# Side-chain changes at the interface between a nanobody and GrpE

Target, the nucleotide exchange factor GrpE from an unclassified Acidobacteriota bacterium (possibly a single domain): MDLDEAYKKLAERQREVEEKLRELAALADEVATAQHQFRRVEMDKFEELNQALEAALEDYARARRRFGEALQGE

Starting nanobody: QVQLQESGGGLVQPGGSLRLSCAASGSIFRIINVGWYRQDPGKGRELVALIFGRSTILYAGSVKGRFTISRDNAKNTVYLEMSSLKPEDTAVYYCNAFLRDENGFYGSFWGQGTQVTVSS

Folding the sequences together gives this model.
Amino acid sequence: MDLDEAYKKLAERQREVEEKLRELAALADEVATAQHQFRRVEMDKFEELNQALEAALEDYARARRRFGEALQGE
Amino acid sequence: QVQLQESGGGLVQPGGSLRLSCAASGSIFRIINVGWYRQDPGKGRELVALIFGRSTILYAGSVKGRFTISRDNAKNTVYLEMSSLKPEDTAVYYCNAFLRDENGFYGSFWGQGTQVTVSS
Repeated sequence: MDLDEAYKKLAERQREVEEKLRELAALADEVATAQHQFRRVEMDKFEELNQALEAALEDYARARRRFGEALQGE
Repeated sequence: QVQLQESGGGLVQPGGSLRLSCAASGSIFRIINVGWYRQDPGKGRELVALIFGRSTILYAGSVKGRFTISRDNAKNTVYLEMSSLKPEDTAVYYCNAFLRDENGFYGSFWGQGTQVTVSS
């Protein structure tokens, strides 16, 4: 994978991480604004989004390693 | 590299209290989310408490009113103060931090866990 391809892939994975973070933030703000207890449904949704964020982070870490390798020229 | 180290677990009687600590070290630019999870053997990790973003604090329903999460940004340390402990609280407790390192890269990191046992 050449440097330009590695950079574009890393940028794509970063946008995916940031999207999941925004989804979590929106849910957290909704719960805090409503000032109600964190119900089972909202807890399940947080767990689901956290798992999706972790998966996106794994893809991101892989893209980051490949970008670093492309910078080395090997 | 970023490392998380939990401490403060142990054996305590029902109704007792413990304070868990999670010290973060390494090349950290900003901790974005930090929290505590717990796990029974053979099961998945359950969210206990989370500081999300700057100031949003969330608790699992089973611990609300009994546990308090806080952090000391100057020490890169997160605390879980546990009171009115029940046998059901027996588990390995893990801390997790989602953060940006000093190079601006995102990462999620877990500690090795600390055992909490609530028994007579």

The site was largely helical. The nanobody's CDR2 loop lay against target L24, A25, A28 and V31, while CDR3 reached from Q14, V17, E18 and L21 across to L53, E54, L57 and Y60. Framework residues met target Q37, M43 and N50. Residues are numbered sequentially along each chain, not by an antibody scheme.

All structures and binding effects described here were inferred by computation, and none was observed experimentally. Each mutant was made from, and compared with, the best design up to that point, termed the baseline. Every change was in the binder.

## CDR3 and CDR2 along the target helices

The first mutant was Y106F+S108H, in CDR3. Y106 had packed against target Q14, V17, E18 and Y60, with a hydrogen bond to E18 and a backbone hydrogen bond to Y60, while S108 had hydrogen-bonded to E54. When binding was modelled, the pair hurt it badly. No reliable complex emerged, and the loss of the tyrosine hydroxyl could not be separated from the added bulk of histidine.

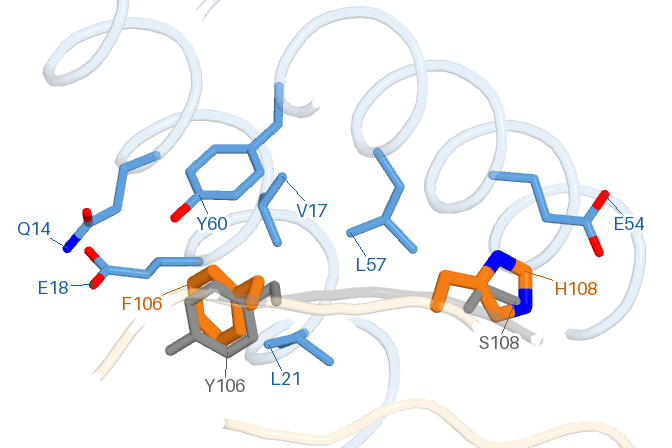
Y106F+S108H near target V17, E18, E54 and Y60, with old side chains in gray, new ones in orange and target residues in blue. Only one of the repeated predictions is pictured each time, with dashes for its possible hydrogen bonds; the description keeps to bonds found in a majority of the models.

R54N replaced a CDR2 arginine that had no persistent contact with the target. With this change, predicted affinity fell. N54 only grazed target D29, and binder F52 lost contact with A25. The arginine may have offered some long-range attraction to this acidic target, or helped to shape the loop.

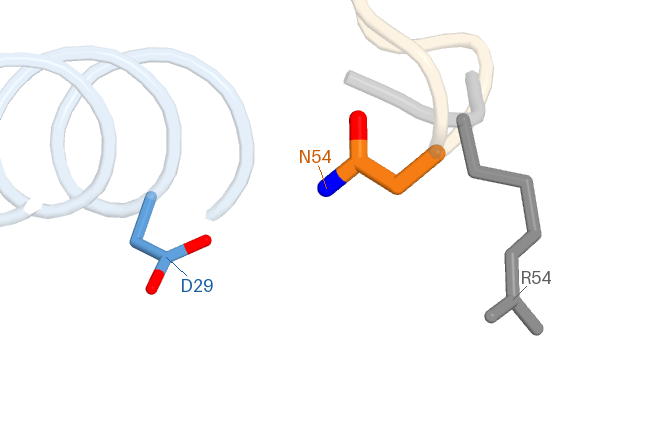
R54N beside target D29.

Y106P removed the whole aromatic side chain that had lain among target Q14, V17, E18 and Y60. In this variant, predicted recognition was far poorer than in the baseline. The binder could not be placed with confidence, suggesting that proline could not stand in for tyrosine in the starting arrangement.

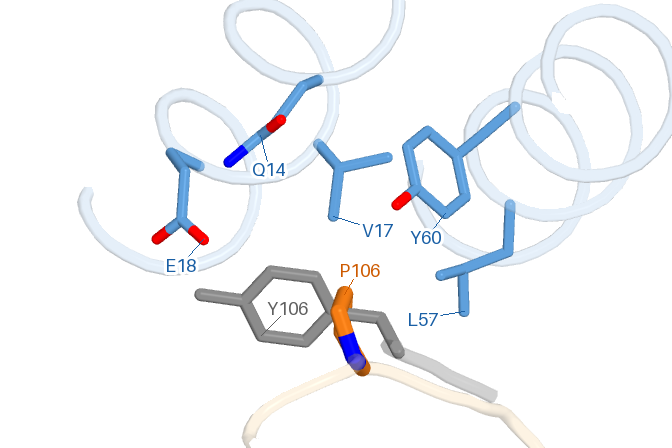
Y106P with target Q14, V17, E18, L57 and Y60.

F98L+Y106N altered the same tyrosine together with CDR3 residue F98, which had rested on target V17, L21, L53 and L57. The mutant was expected to come out far behind the baseline. It gave no dependable structure, perhaps because two rings were withdrawn at once from a mostly nonpolar surface.

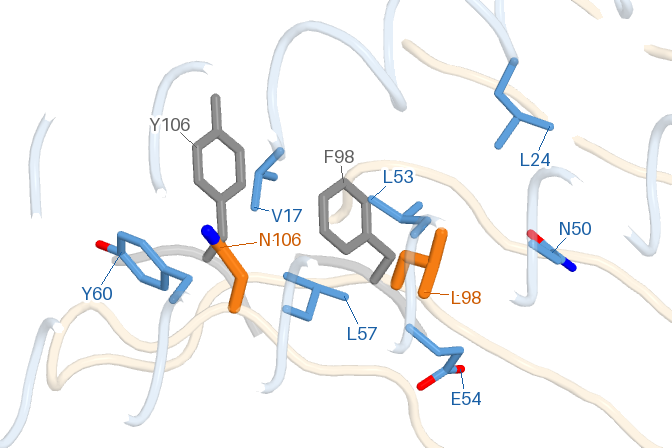
F98L+Y106N with target V17, L53, L57 and Y60.

L58G+Y106P combined the proline substitution with removal of a CDR2 leucine that had packed on target A28 and V31. The computed verdict was improved binding, and this mutant became the baseline. G58 lightly touched target F38 and M43, and P106 settled on V17, L21 and L57. Contacts shifted widely: binder N33 gained target F46, L47 gained E47 and L50 gained F38, while T56 left A28, K64 left Q37 and F105 left Y60.

Since Y106P alone had fared so poorly, L58G made the difference in the presence of proline, although it was never tried by itself. Removing the leucine probably let CDR2 sit differently against the F38 loop, in an arrangement that accommodated P106.

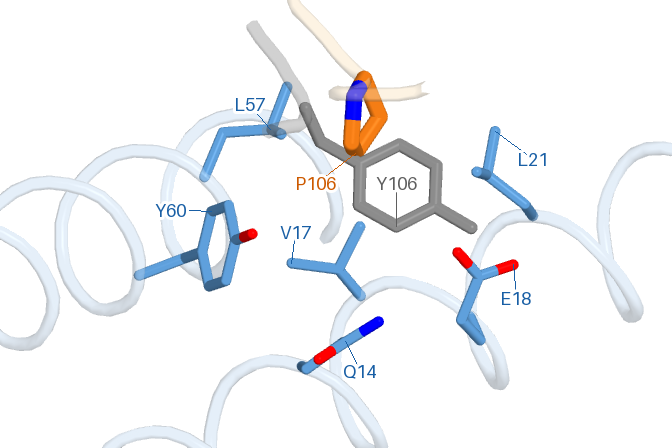
The Y106P change of L58G+Y106P, with target V17, E18, L21, L57 and Y60.

## CDR2 and the surface around F38

L50W+G58Y enlarged two CDR2 residues. L50 had packed on target F38, M43 and F46, and G58 had brushed F38 and M43. Compared with the baseline, the mutant showed a large loss of predicted affinity. No convincing pose was found, and two large rings may have overfilled the space beside F38.

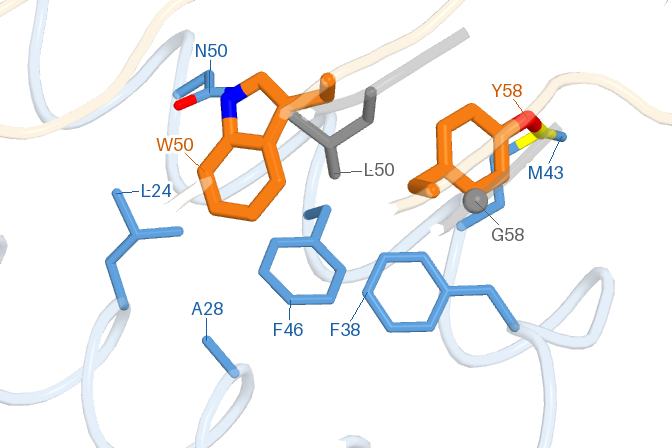
L50W+G58Y with target F38, M43 and F46.

F52L changed the CDR2 residue that spanned target L24, A25, A28 and F38. Evaluation of this mutant predicted severe harm to binding. L52 kept L24, A28 and F38 and reached F46, but lost A25. So modest a change in contacts hardly explained the result, though a flat aromatic ring may fit the alanine-rich helix face better than a branched chain.

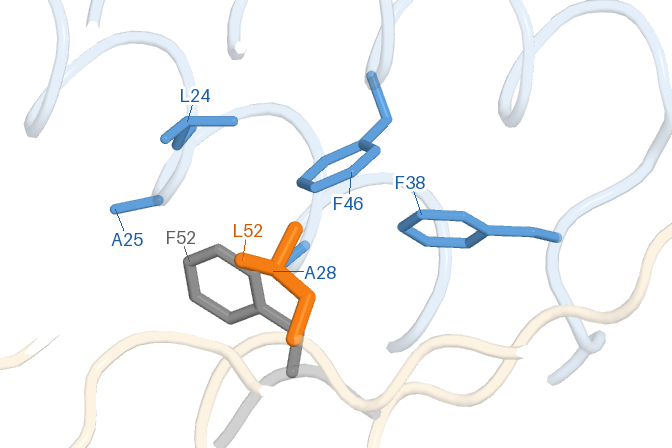
F52L with target L24, A25, A28, F38 and F46.

I32L+T56G involved I32 in CDR1, which had only skimmed target L21, and T56 in CDR2, which had packed on V31 and F38. A binder carrying both was expected to lose much of its affinity. Its position on the target was uncertain. Loss of the threonine's packing was a plausible cause, but I32L could also have contributed.

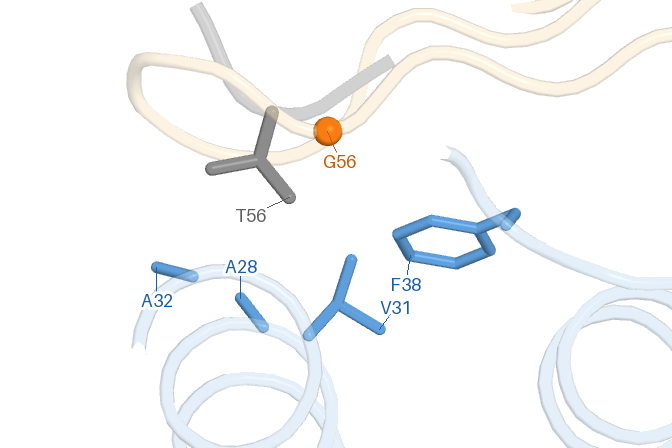
The T56G change of I32L+T56G, with target A28, V31, A32 and F38.

G58L+R100V restored leucine where glycine had lightly met target F38 and M43, and removed a CDR3 arginine that had formed a salt bridge with E18. Modelled recognition was much poorer than in the baseline, and no credible complex formed. Leucine at 58 again accompanied P106, as in the single Y106P mutant, which suggested crowding, although R100V may have shared responsibility.

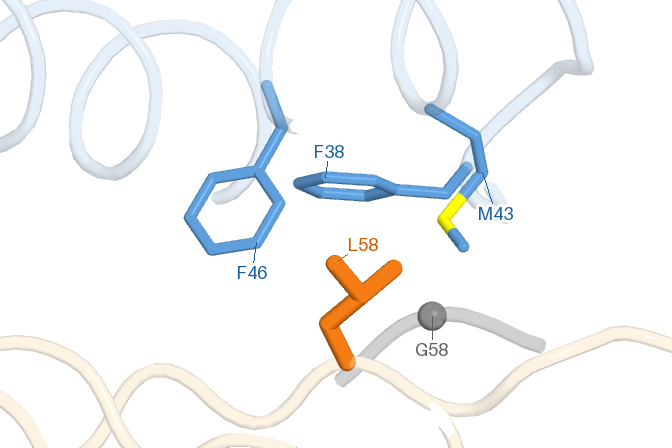
The G58L change of G58L+R100V, with target F38, M43 and F46.

## The target surface from M43 to E54

S108L exchanged the serine that had hydrogen-bonded to target E54 for a nonpolar residue. This mutant was predicted to come out ahead and was adopted as the baseline. L108 packed on L53 and E54. Binder N96 gained a hydrogen bond to target N50, F52 reached F46, and F98 traded N50 and E54 for L21, while P106 lost V17. Covering L53 and the aliphatic part of E54 apparently outweighed the lost hydrogen bond, with which water would have competed.

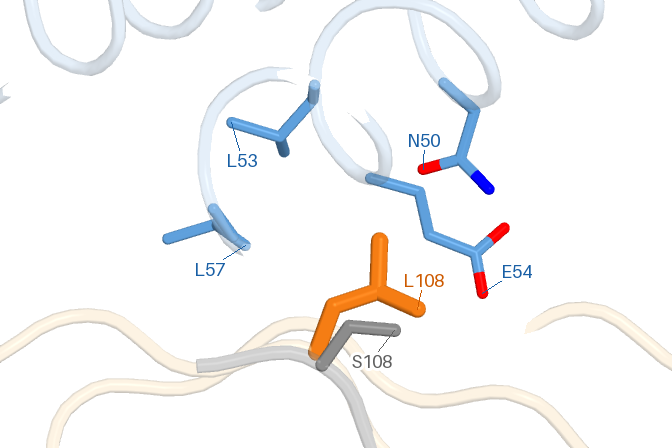
S108L with target N50, L53, E54 and L57.

L50R put a charge in place of the leucine that had sat on target F38, M43 and F46. By computation, binding was greatly worsened. No trustworthy pose remained, probably because this hydrophobic cluster offered no partner for a buried arginine.

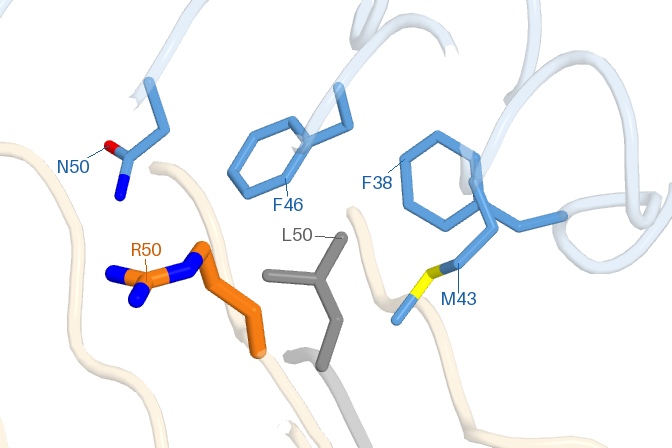
L50R with target F38, M43, F46 and N50.

F98V shortened the CDR3 side chain that now lay on target L21 and L53. Relative to the baseline, it showed a large gain in predicted affinity, and it was carried forward. V98 retained only L53, but P106 gained V17 and L21. The smaller residue may have let the loop settle closer to the helix, with proline taking over L21. The earlier F98L was no guide, having been coupled to Y106N in the starting design.

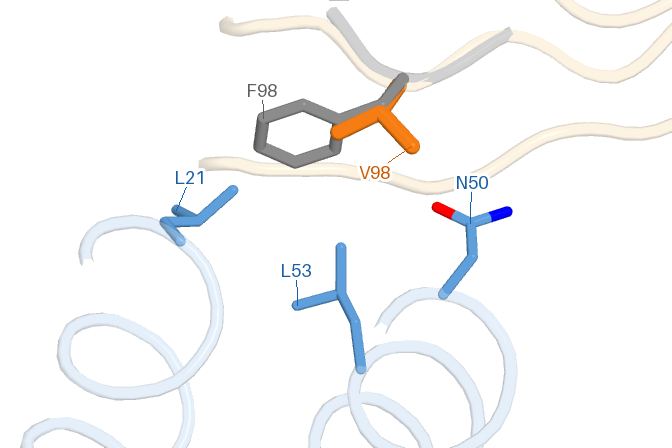
F98V with target L21, N50 and L53.

F52K+L108W changed two hydrophobic residues. F52 had contacted target L24, A25, A28, F38 and F46, and L108 had contacted L53 and E54. When evaluated, the pair hurt predicted binding severely and left the binder without a well-defined position. Either a charge on the nonpolar patch or an oversized ring beside L53 could have been responsible.

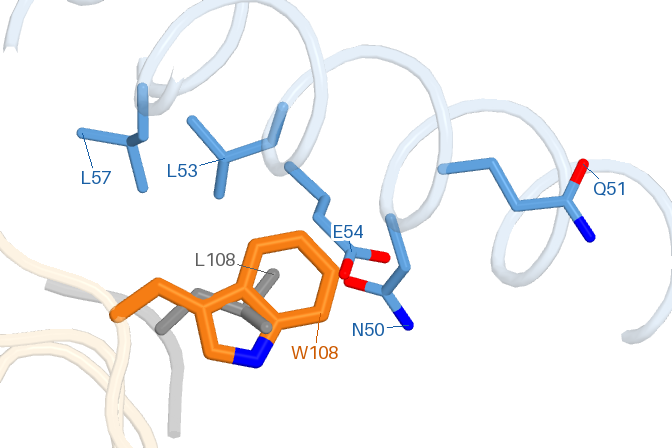
The L108W change of F52K+L108W, with target N50, L53, E54 and L57.

## The F38 loop and the helix bearing V17 and L21

L50N+P106V replaced the leucine on target F38, M43 and F46 and the proline on V17 and L21. With both changes, expected affinity dropped sharply. Binder N50 kept F38 and F46 but lost M43, and V106 lay on L21 and L57 without V17. Binder L47 moved from M43 and E47 to F38, N33 moved from F46 to L24, and Y37 gained a hydrogen bond to target N50. Poorer coverage of M43 or V17 may have mattered, but neither change was isolated.

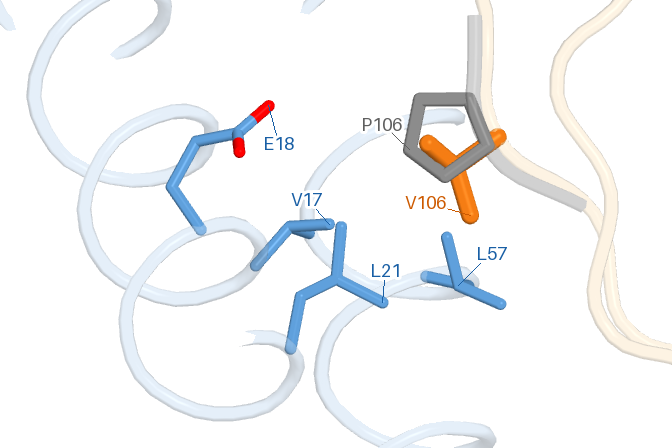
The P106V change of L50N+P106V, with target V17, E18, L21 and L57.

Y59G removed a CDR2 ring that had packed on target Q37. Predicted recognition in this variant was far below that of the baseline. G59 made no lasting contact, and binder L50, F52 and T56 lost M43, F38 and V31, respectively. These wider losses suggested that the tyrosine also held CDR2 in shape.

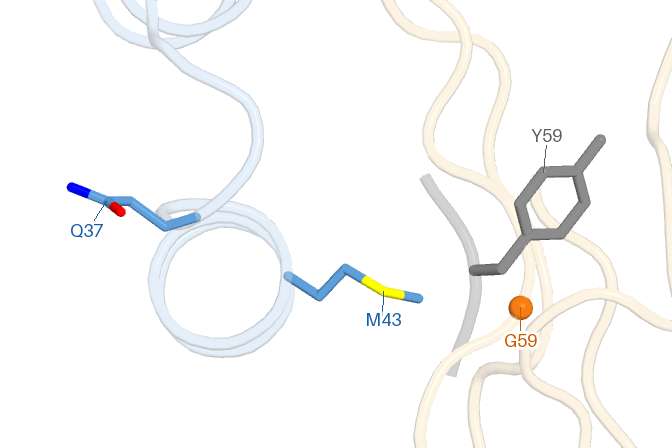
Y59G with target Q37 and M43.

R100N replaced the arginine that had paired with target E18. The mutant was predicted to come out about level, so the baseline was retained. N100 made no stable contact, and P106 lost V17. The salt bridge seemed to add little, as is common for ion pairs exposed to water.

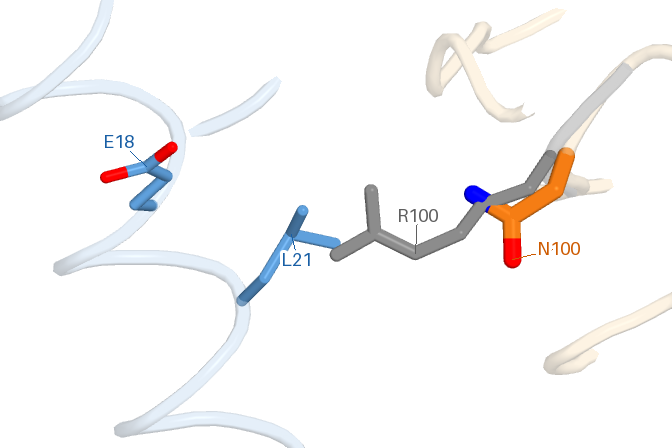
R100N with target E18 and L21.

P106L substituted a larger, more flexible residue for the proline on target V17 and L21. The computed verdict was much worse binding. L106 kept only L21, and binder L108 lost L53, although I32 gained L21. Since R100N had lost the V17 contact without evident cost, that loss alone was an unlikely explanation. Proline's compact ring and constrained backbone may instead have positioned the rest of CDR3.

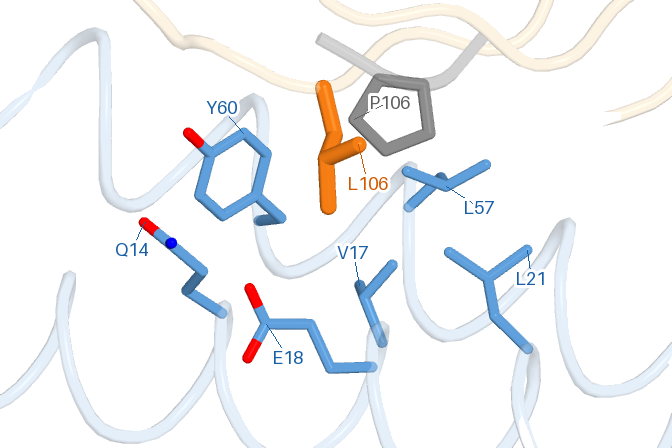
P106L with target V17, E18, L21 and L57.

## The interface as a whole

The best design carried L58G+F98V+Y106P+S108L. It was predicted to bind far better than the starting nanobody, with a confidently modelled interface.

Final sequence: QVQLQESGGGLVQPGGSLRLSCAASGSIFRIINVGWYRQDPGKGRELVALIFGRSTIGYAGSVKGRFTISRDNAKNTVYLEMSSLKPEDTAVYYCNAVLRDENGFPGLFWGQGTQVTVSS

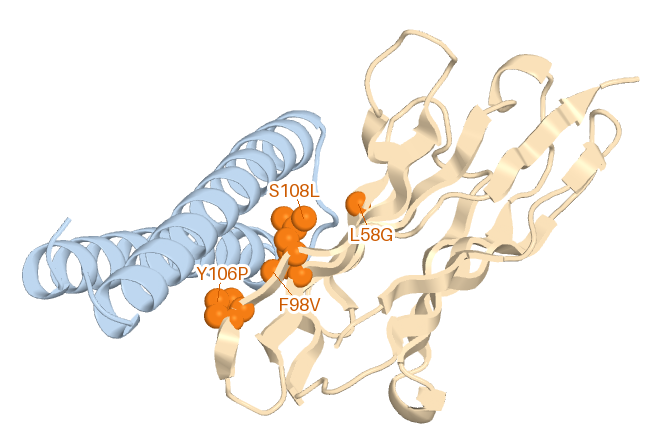
The final complex, with the target in pale blue, the binder in pale orange and side chains differing from the start as orange spheres.

The predictions favored close, mainly nonpolar packing in two regions. In the first, binder CDR2 needed an aliphatic L50 on target F38, M43 and F46, an aromatic F52 across L24, A25, A28, F38 and F46, and the ring of Y59 against Q37. Glycine was favored at 58 when 106 was proline. Binder N33, L47 and T56 added packing, and I57 formed a backbone hydrogen bond with target F38, although these contributions were not tested individually.

In the second, CDR3 did best with compact hydrophobic residues: valine at 98 on target L53, proline at 106 on V17 and L21, and leucine at 108 on L53 and E54. Binder N96 and W110 supplied hydrogen bonds to target N50 and E54, whereas the salt bridge from R100 to E18 appeared dispensable.

In this arrangement, the predictions argued against a charge at 50, leucine at 52 or 106, and glycine at 59. Replacing R54 with asparagine was also unfavorable in the starting design. Less certainly, because the evidence came from paired changes, they discouraged bulky residues at 50, 58 and 108, polar or charged replacements at 50 and 52, and removal of the side chain at 56.